# Engineering an antibody Fv against a Schaalia YbjN domain protein

The target is a YbjN domain-containing protein from an unclassified Schaalia.

Target sequence, possibly a single domain: MTETTLHSAPEGKEDPYPVSMSRVKAALAKLEPQPDLSGVADEGGTVQVGERTYSISFFGRRDYLSVRSNWDPDPQSSARSLFRAVNSWNRFRHFPTAYVDRKKDDSFTVVADMVIHCRHGLSDLQLDEEVAHALPCCAQAIDYVQWAYEQMQSDQ

Starting Fv, numbered sequentially along each chain: VH: EVKLEESGGGLVQPGGSMKLSCVASGFIFDIIVVNWVRQSPEKGLDWVAEIGSPMFDYVTHYAESVKGRFTISRDDSKNSVYLQMNNLRPEDTGIYYCTPQEFFKLYWGQGTLVTVSA VL: DVVMTQTPLSLPVSLGDQASISCRSSQSVVTSDGISLLHWFLQKPGQSPKLLIYKASKRDSGVPERFSGSGSGTDFTLKISRVEAEDLGVYFCSQSRHRPITFGGGTKLEIK

Predicted starting complex, target first:
Amino acid sequence: MTETTLHSAPEGKEDPYPVSMSRVKAALAKLEPQPDLSGVADEGGTVQVGERTYSISFFGRRDYLSVRSNWDPDPQSSARSLFRAVNSWNRFRHFPTAYVDRKKDDSFTVVADMVIHCRHGLSDLQLDEEVAHALPCCAQAIDYVQWAYEQMQSDQ
Amino acid sequence: EVKLEESGGGLVQPGGSMKLSCVASGFIFDIIVVNWVRQSPEKGLDWVAEIGSPMFDYVTHYAESVKGRFTISRDDSKNSVYLQMNNLRPEDTGIYYCTPQEFFKLYWGQGTLVTVSA
Amino acid sequence: DVVMTQTPLSLPVSLGDQASISCRSSQSVVTSDGISLLHWFLQKPGQSPKLLIYKASKRDSGVPERFSGSGSGTDFTLKISRVEAEDLGVYFCSQSRHRPITFGGGTKLEIK
């Protein structure tokens, strides 16, 4: 009976406990500039921080929290150069993962994806640090790929 | 949290040599390009040299006015960038900034003054 | 080299005024993907330049919202909606679309 999935917050902020979207939103609310969390529902959603949009969601029965950012290059962009730019990020950096994906209309999108393993819970301190770290990491990867793509065009 | 420390400037006679150093912290050195930019009252801000990241095989580029006289180099294990300046001319006088470039963003140190005067 | 022309060279203001600074490039500084590689820096008296705006319109971290950038192609503008004493100094534009990086001659924002 008391084996229910209902959990109370521990007494100390260093004690791990299950991660929920409400805890994720509380961690995001501590960021500066203050994010716009109106797009985040119980299953996840979009977060605005300044002029950047992030996607935040769980997968694997809440074992993993994904923070994503993306860039939609011009439809005329060189696929070869996009793949080279993305690959160069992944070669030099351990995280986030960057990749080129296709949209429904066959145009490209570049995605940076930071995955946080949270199966055994996180303390409030751990969650705050993971969230504060993930968004800038995704932004950095996107900025790098944009810049690297442009450098590869300039060499022509 | 970004810190840049340039050093090595001073007074030098025309035809002389000088080596500038820059220690940069708070950057992921593997992915940044580093420039030297100088500032003088007569010419304003004037790009001098750049050295690429490891991804770009440390390729170097120089302003035409310094080509053959200046050499940029980097030591990533020390987070350091150098500018060797030979055959200095009075028009090389200025404040030299180490300017790490994180993709689209250019950061600036405090600068080191180089005066080339007889 | 791409020539960057700033106007005015000197811009006297009263505190609280709006200020507008123009930067014009001799060539387009826009990539094929529509990214404007035009940047703005502020050099306060006795200090080195500091980044304000990159990619024409994006504020660097910690830059107040009263700073805004706009423009495309060869014609760019930096606006300060309400000038404060800490905004005084020399403003530079710069392009990074074409090698080498080039800078405008500067605009001195000063009290009337």

None of these antibodies has been made or assayed, and all structures and binding effects are computed.

## The light-chain periphery

The first mutant carries L:R59G (L: marks the light chain, H: the heavy chain, and target residues have no prefix). L:Arg59, in CDR-L2, makes no lasting contact with the target. Predicted binding is essentially unchanged. Glycine makes no contact either, so the side chain appears dispensable. The parent, meaning the best design so far, is replaced only when a mutant improves on it.

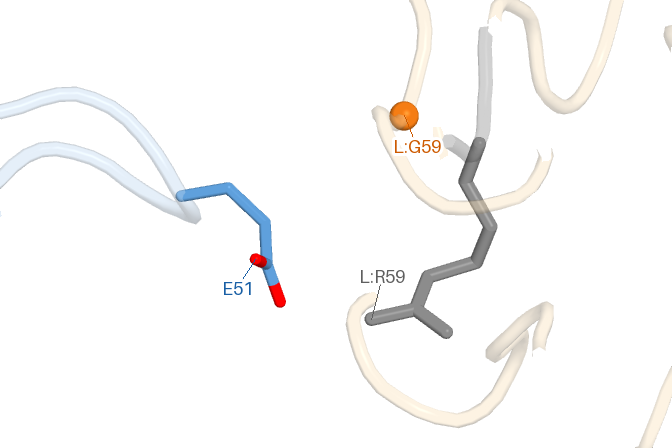
L:R59G near Glu51, with the old side chain gray, the new one orange and the target's residues blue. These views use one predicted model apiece and draw its polar contacts as dashes; the text follows the consensus of the predictions, so the two can differ.

L:R99H alters a CDR-L3 arginine that only grazes Gln151. The predicted effect is neutral. Histidine has no stable partner, but there was probably little to lose.

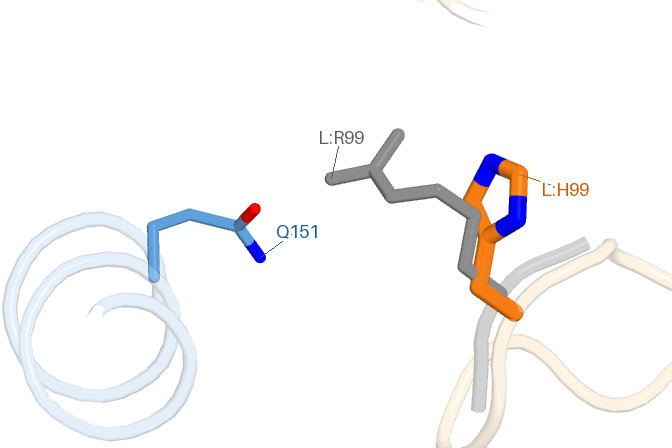
L:R99H and the target's Gln151.

## The heavy-chain loops and the target's helices

H:I31R and H:M55H are made together. H:Ile31 in CDR-H1 rests on Phe92, and H:Met55 in CDR-H2 on Ser88. This mutant is expected to be a weaker binder and is set aside. Both new residues contact Phe92, and H:Arg31 hydrogen-bonds to its backbone, but that arginine also lies against the positive Arg93. Elsewhere, the H:Glu102 hydrogen bond to Gln140 and the L:Lys58 salt bridge to Glu51 disappear. Charge repulsion may contribute, though the two replacements cannot be judged separately.

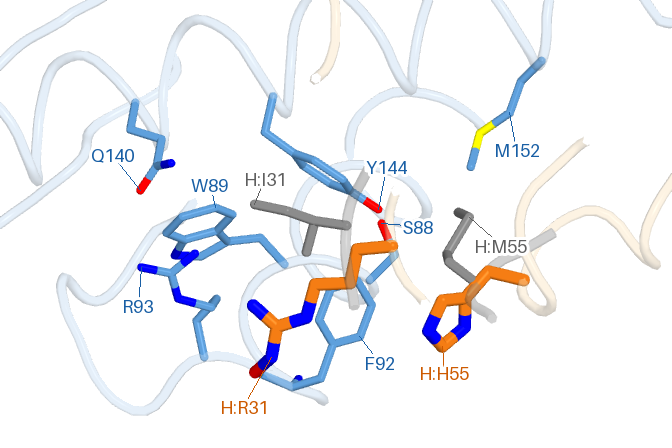
H:I31R and H:M55H among target residues including Ser88, Phe92 and Arg93.

H:F104S removes a CDR-H3 ring that lies against Gln146 and Trp147. The predicted effect is negative. The mutant cannot be placed reliably on the target, which suggests that the ring helps to seat the antibody.

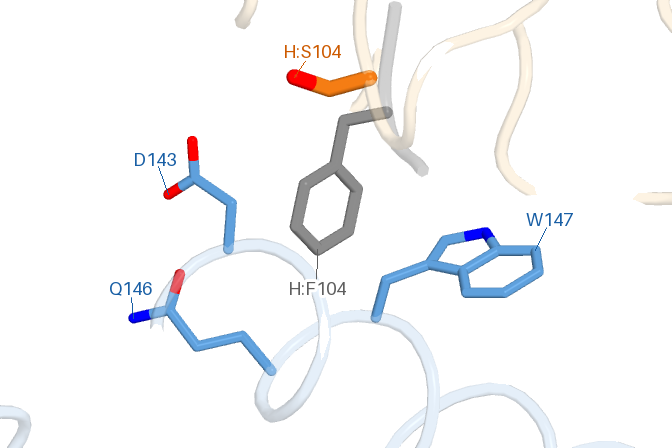
H:F104S beside Asp143, Gln146 and Trp147.

The next mutant combines H:F56Y with H:F103V. H:Phe56 in CDR-H2 covers Trp147 and Gln151. H:Phe103 in CDR-H3 contacts Gln140, Asp143, Tyr144 and Trp147, and its backbone hydrogen-bonds to Trp147. A much weaker binder is expected, and again the binding geometry is uncertain. Valine may be too small for that broad surface, but the added tyrosine hydroxyl could also be responsible.

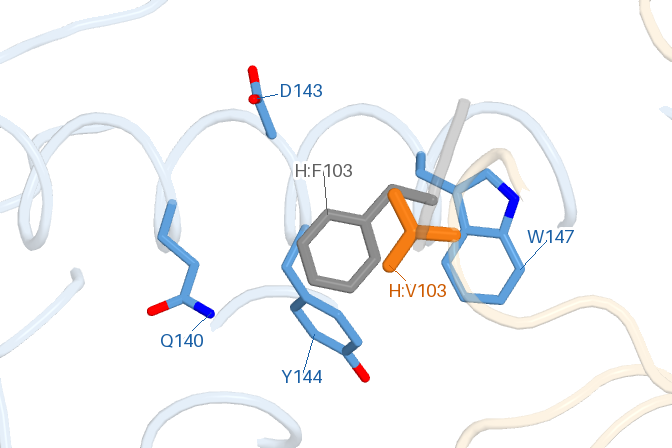
H:F103V with Gln140, Asp143, Tyr144 and Trp147.

H:V33I lengthens a CDR-H1 side chain that touches Trp147, while H:P54E replaces a CDR-H2 proline with no consistent partner. The predicted effect is positive, and this mutant becomes the parent. H:Ile33 stays on Trp147, and H:Glu54 forms a salt bridge with Arg91. In addition, H:Met55 reaches Met152 and L:Arg99 pairs with Asp155, although H:Glu102 loses its bond to Gln140. Both fuller packing and charge pairing are plausible causes, and neither replacement is tested alone.

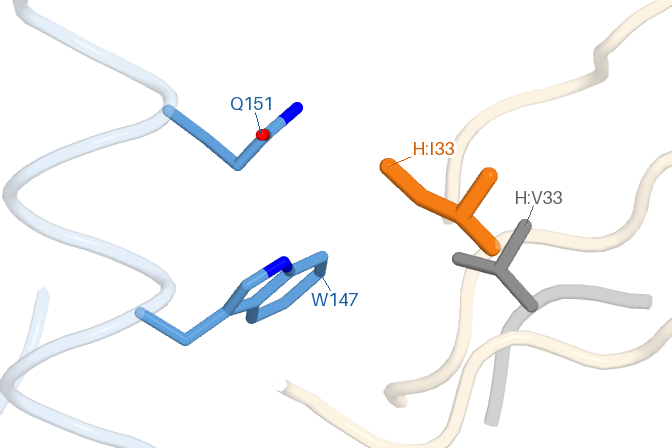
H:V33I next to Trp147 and Gln151.

## Around Asp143 and Trp147

L:K55G deletes a CDR-L2 side chain that, in the new parent, forms a salt bridge with Asp143 while lying near the like-charged Arg52. The predicted effect is strongly negative. Glycine contacts nothing, and the antibody shifts, rearranging even the CDR-H1 contacts around Phe92. The lysine probably helps to hold the Fv in register.

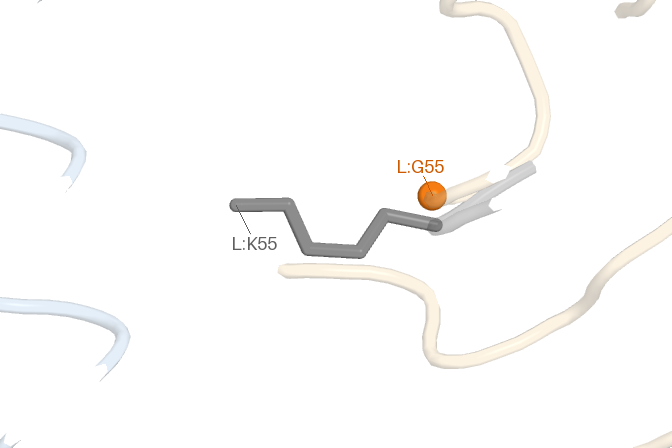
L:K55G with the parent superimposed on the mutant's pose, and no target residue near enough to show.

H:F56E is paired with L:D33F. H:Phe56 now lies over Trp147, Ala148 and Gln151. L:Asp33, in CDR-L1, hydrogen-bonds to the backbone of Asp74 but sits close to the negative charges of Asp74 and Glu150. The pair is expected to weaken binding and is not kept. L:Phe33 settles against Trp71, Gln146 and Glu150, whereas H:Glu56 merely brushes Trp147. Lost packing at H:56 may outweigh any benefit in the light chain, though the effects are not isolated.

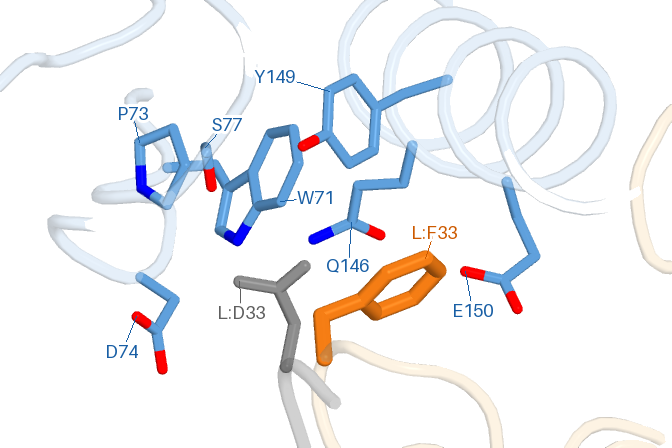
L:D33F among target residues including Trp71, Asp74, Gln146 and Glu150.

H:E102G removes a CDR-H3 glutamate that by now scarcely reaches Gln140. The mutant is expected to be a stronger binder and takes over as parent. Glycine itself only skims Trp147, and H:Phe103 gives up its contacts with that residue. However, H:Ile33 gains Gln151, H:Phe56 gains Met152, and H:Asp57 forms a salt bridge with Arg84. Shedding a poorly paired charge, or making the loop more flexible, may let the heavy chain settle more closely.

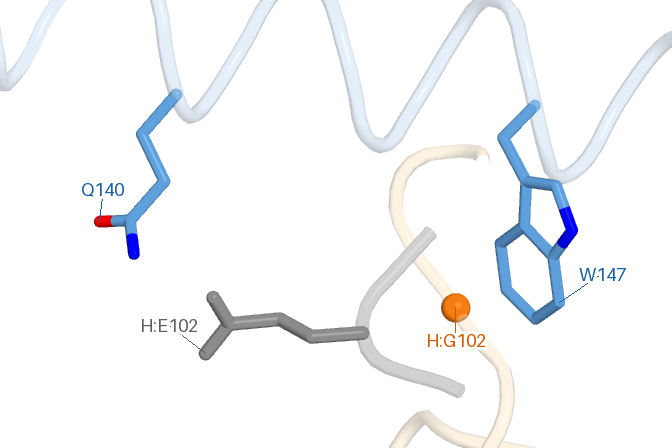
H:E102G with Gln140 and Trp147.

H:F56K puts a positive charge in place of the ring that spans Trp147, Ala148, Gln151 and Met152. Here the predicted effect is negative and large. Lysine finds a salt bridge with Asp155 but abandons the ring's packing, and H:Met55 loses touch with Arg84. An exposed ion pair seems a poor substitute for covering this largely nonpolar patch.

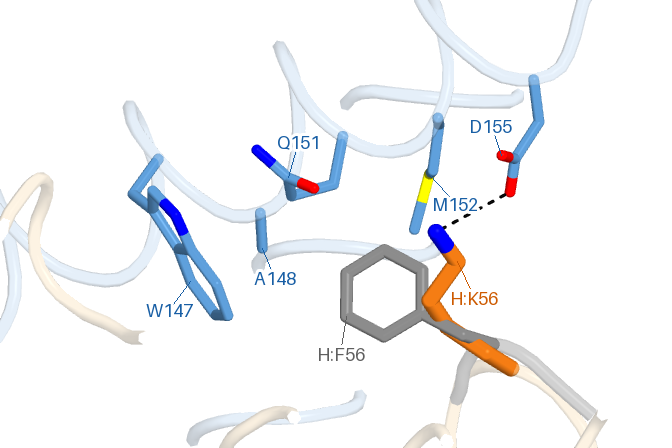
H:F56K with Trp147, Ala148, Gln151, Met152 and Asp155.

H:F104I exchanges the ring lying on Gln146, Trp147 and Glu150 for a branched aliphatic group. This mutant is expected to bind much more weakly. Isoleucine makes no sustained contact, and H:Ile33, H:Met55 and H:Phe56 each lose some packing. Taken with the serine mutant, this suggests that the site needs the reach and flat shape of a ring, and that hydrophobicity alone is insufficient.

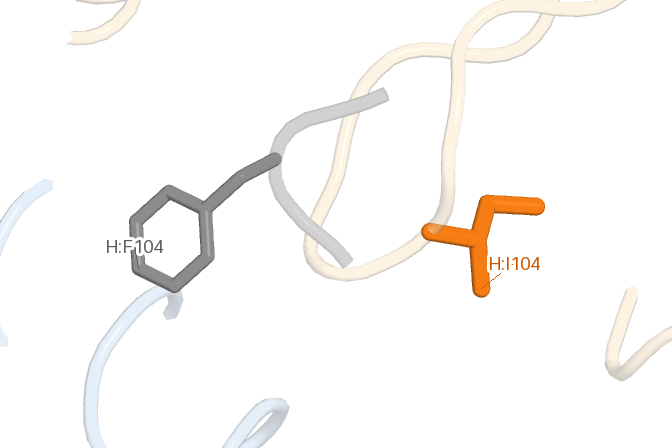
H:F104I with the parent overlaid on the mutant's pose, and no target residue within drawing range.

## The aromatic surface from Phe92 to Trp147

H:I31L changes only the branching of a side chain that now touches Trp89, Phe92 and Tyr144. The predicted effect is positive, and the replacement is carried forward. Leucine keeps those contacts and extends to Arg93. Branching farther from the backbone probably fits this aromatic cluster better.

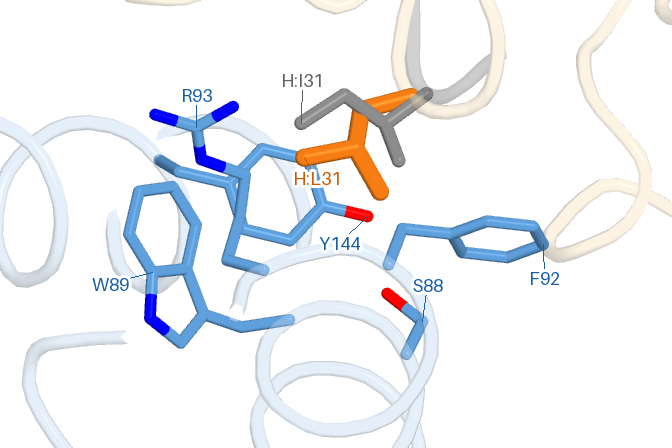
H:I31L with Ser88, Trp89, Phe92, Arg93 and Tyr144.

H:F104Y and L:R99Y each introduce a tyrosine. In the parent, H:Phe104 contacts Gln146 and Trp147, and L:Arg99 forms its salt bridge with Asp155. The result is expected to be a weaker binder, so the parent stays. H:Tyr104 keeps the packing and adds hydrogen bonds to Glu150 and the Trp147 backbone, but L:Tyr99 finds no partner, and L:Asp33 and L:Ile35 leave Glu150. The loss could reflect the broken salt bridge, which was absent when histidine was tried, or the cost of accommodating the hydroxyl at H:104.

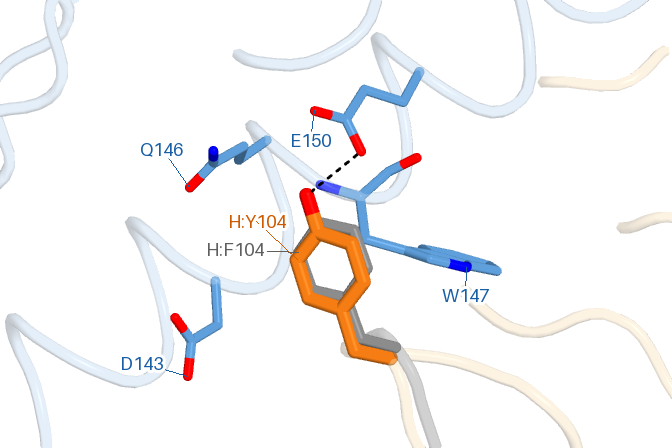
H:F104Y alongside Asp143, Gln146, Trp147 and Glu150.

H:F103W enlarges the ring that sits against Trp89, Gln140, Asp143 and Tyr144. The predicted effect is neutral, and phenylalanine is retained. Tryptophan gains a hydrogen bond to the Gln140 backbone but no longer touches Trp89, changes that may offset each other.

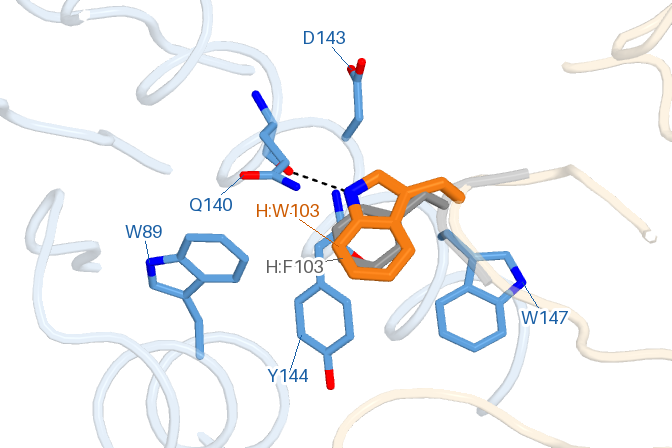
H:F103W with Trp89, Gln140, Asp143, Tyr144 and Trp147.

## The CDR-H1 and CDR-L1 rims

H:D30E lengthens an acidic side chain resting on Phe92. No appreciable change in binding is expected. Glutamate makes the same contact, while H:Leu31 slips off Arg93, so that particular contact is unlikely to explain leucine's advantage by itself.

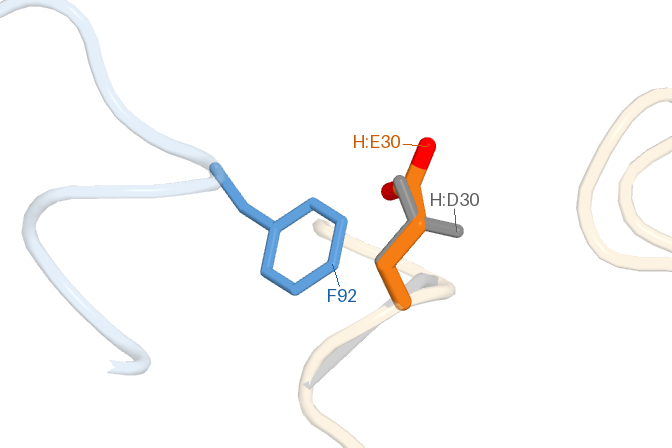
H:D30E beside Phe92.

L:S32A removes the hydroxyl from a serine that just reaches Glu150. The mutant is predicted to bind about as well as the parent. Alanine loses that marginal contact, apparently at no cost.

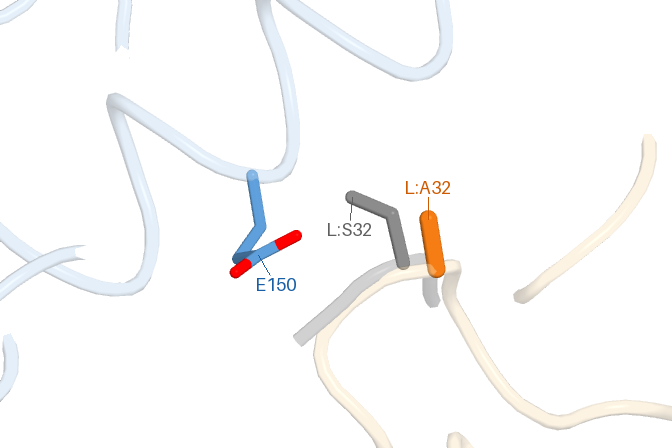
L:S32A near Glu150.

L:T31S trims a methyl group from a threonine lying against Glu150. Its predicted effect is also neutral. Serine preserves the contact, so the methyl seems to add little. None of these rim replacements is kept.

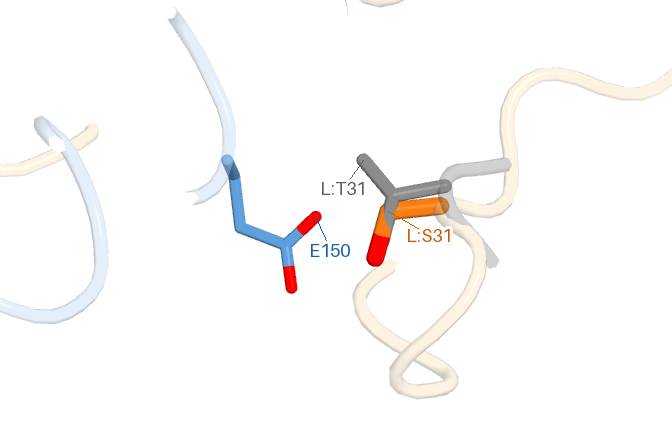
L:T31S next to Glu150.

## What the target wants from a binder

The best design combines H:I31L, H:V33I, H:P54E and H:E102G. It is expected to be a much stronger binder than the starting Fv, and its interface is modelled with confidence.

Final sequence: VH: EVKLEESGGGLVQPGGSMKLSCVASGFIFDLIIVNWVRQSPEKGLDWVAEIGSEMFDYVTHYAESVKGRFTISRDDSKNSVYLQMNNLRPEDTGIYYCTPQGFFKLYWGQGTLVTVSA VL: DVVMTQTPLSLPVSLGDQASISCRSSQSVVTSDGISLLHWFLQKPGQSPKLLIYKASKRDSGVPERFSGSGSGTDFTLKISRVEAEDLGVYFCSQSRHRPITFGGGTKLEIK

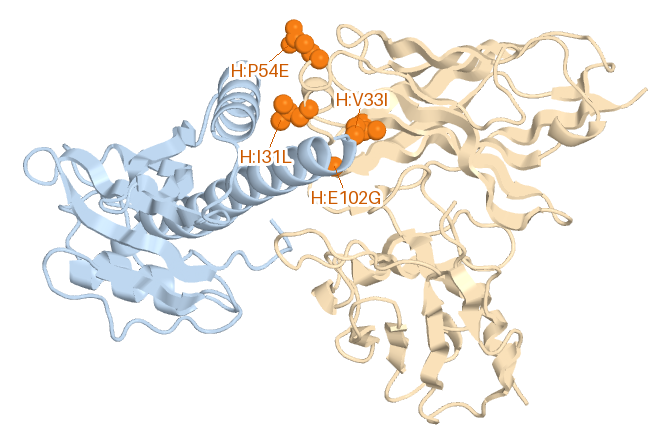
The final complex, with the target pale blue, the antibody pale orange and the side chains that differ from the start as orange spheres.

The predictions favor a nonpolar core laid across the target's helices. Phenylalanine suits H:56, over Trp147, Ala148 and Met152, and H:104, against Gln146 and Trp147. H:103 accepts phenylalanine or tryptophan beside Tyr144. Leucine is preferred to isoleucine at H:31, among Trp89, Phe92 and Tyr144. H:Ile33 and H:Met55 complete the packing, while glycine is favored over glutamate at H:102.

Around this core, the modelled interface pairs opposite charges: H:Glu54 with Arg91, H:Asp57 with Arg84, L:Lys58 with Glu51 and L:Arg99 with Asp155. Their individual contributions are not established. L:Lys55 is worth keeping because its removal is predicted to be very costly, although its bridge to Asp143 is not a persistent feature of the final model. H:30, L:31 and L:32 tolerate conservative replacements, and L:59 tolerates glycine.

The predictions argue against a charge at H:56, a small or aliphatic residue at H:104 and, less certainly, a positive charge beside Arg93. In these models, a new hydrogen bond or salt bridge does not make up for lost aromatic packing.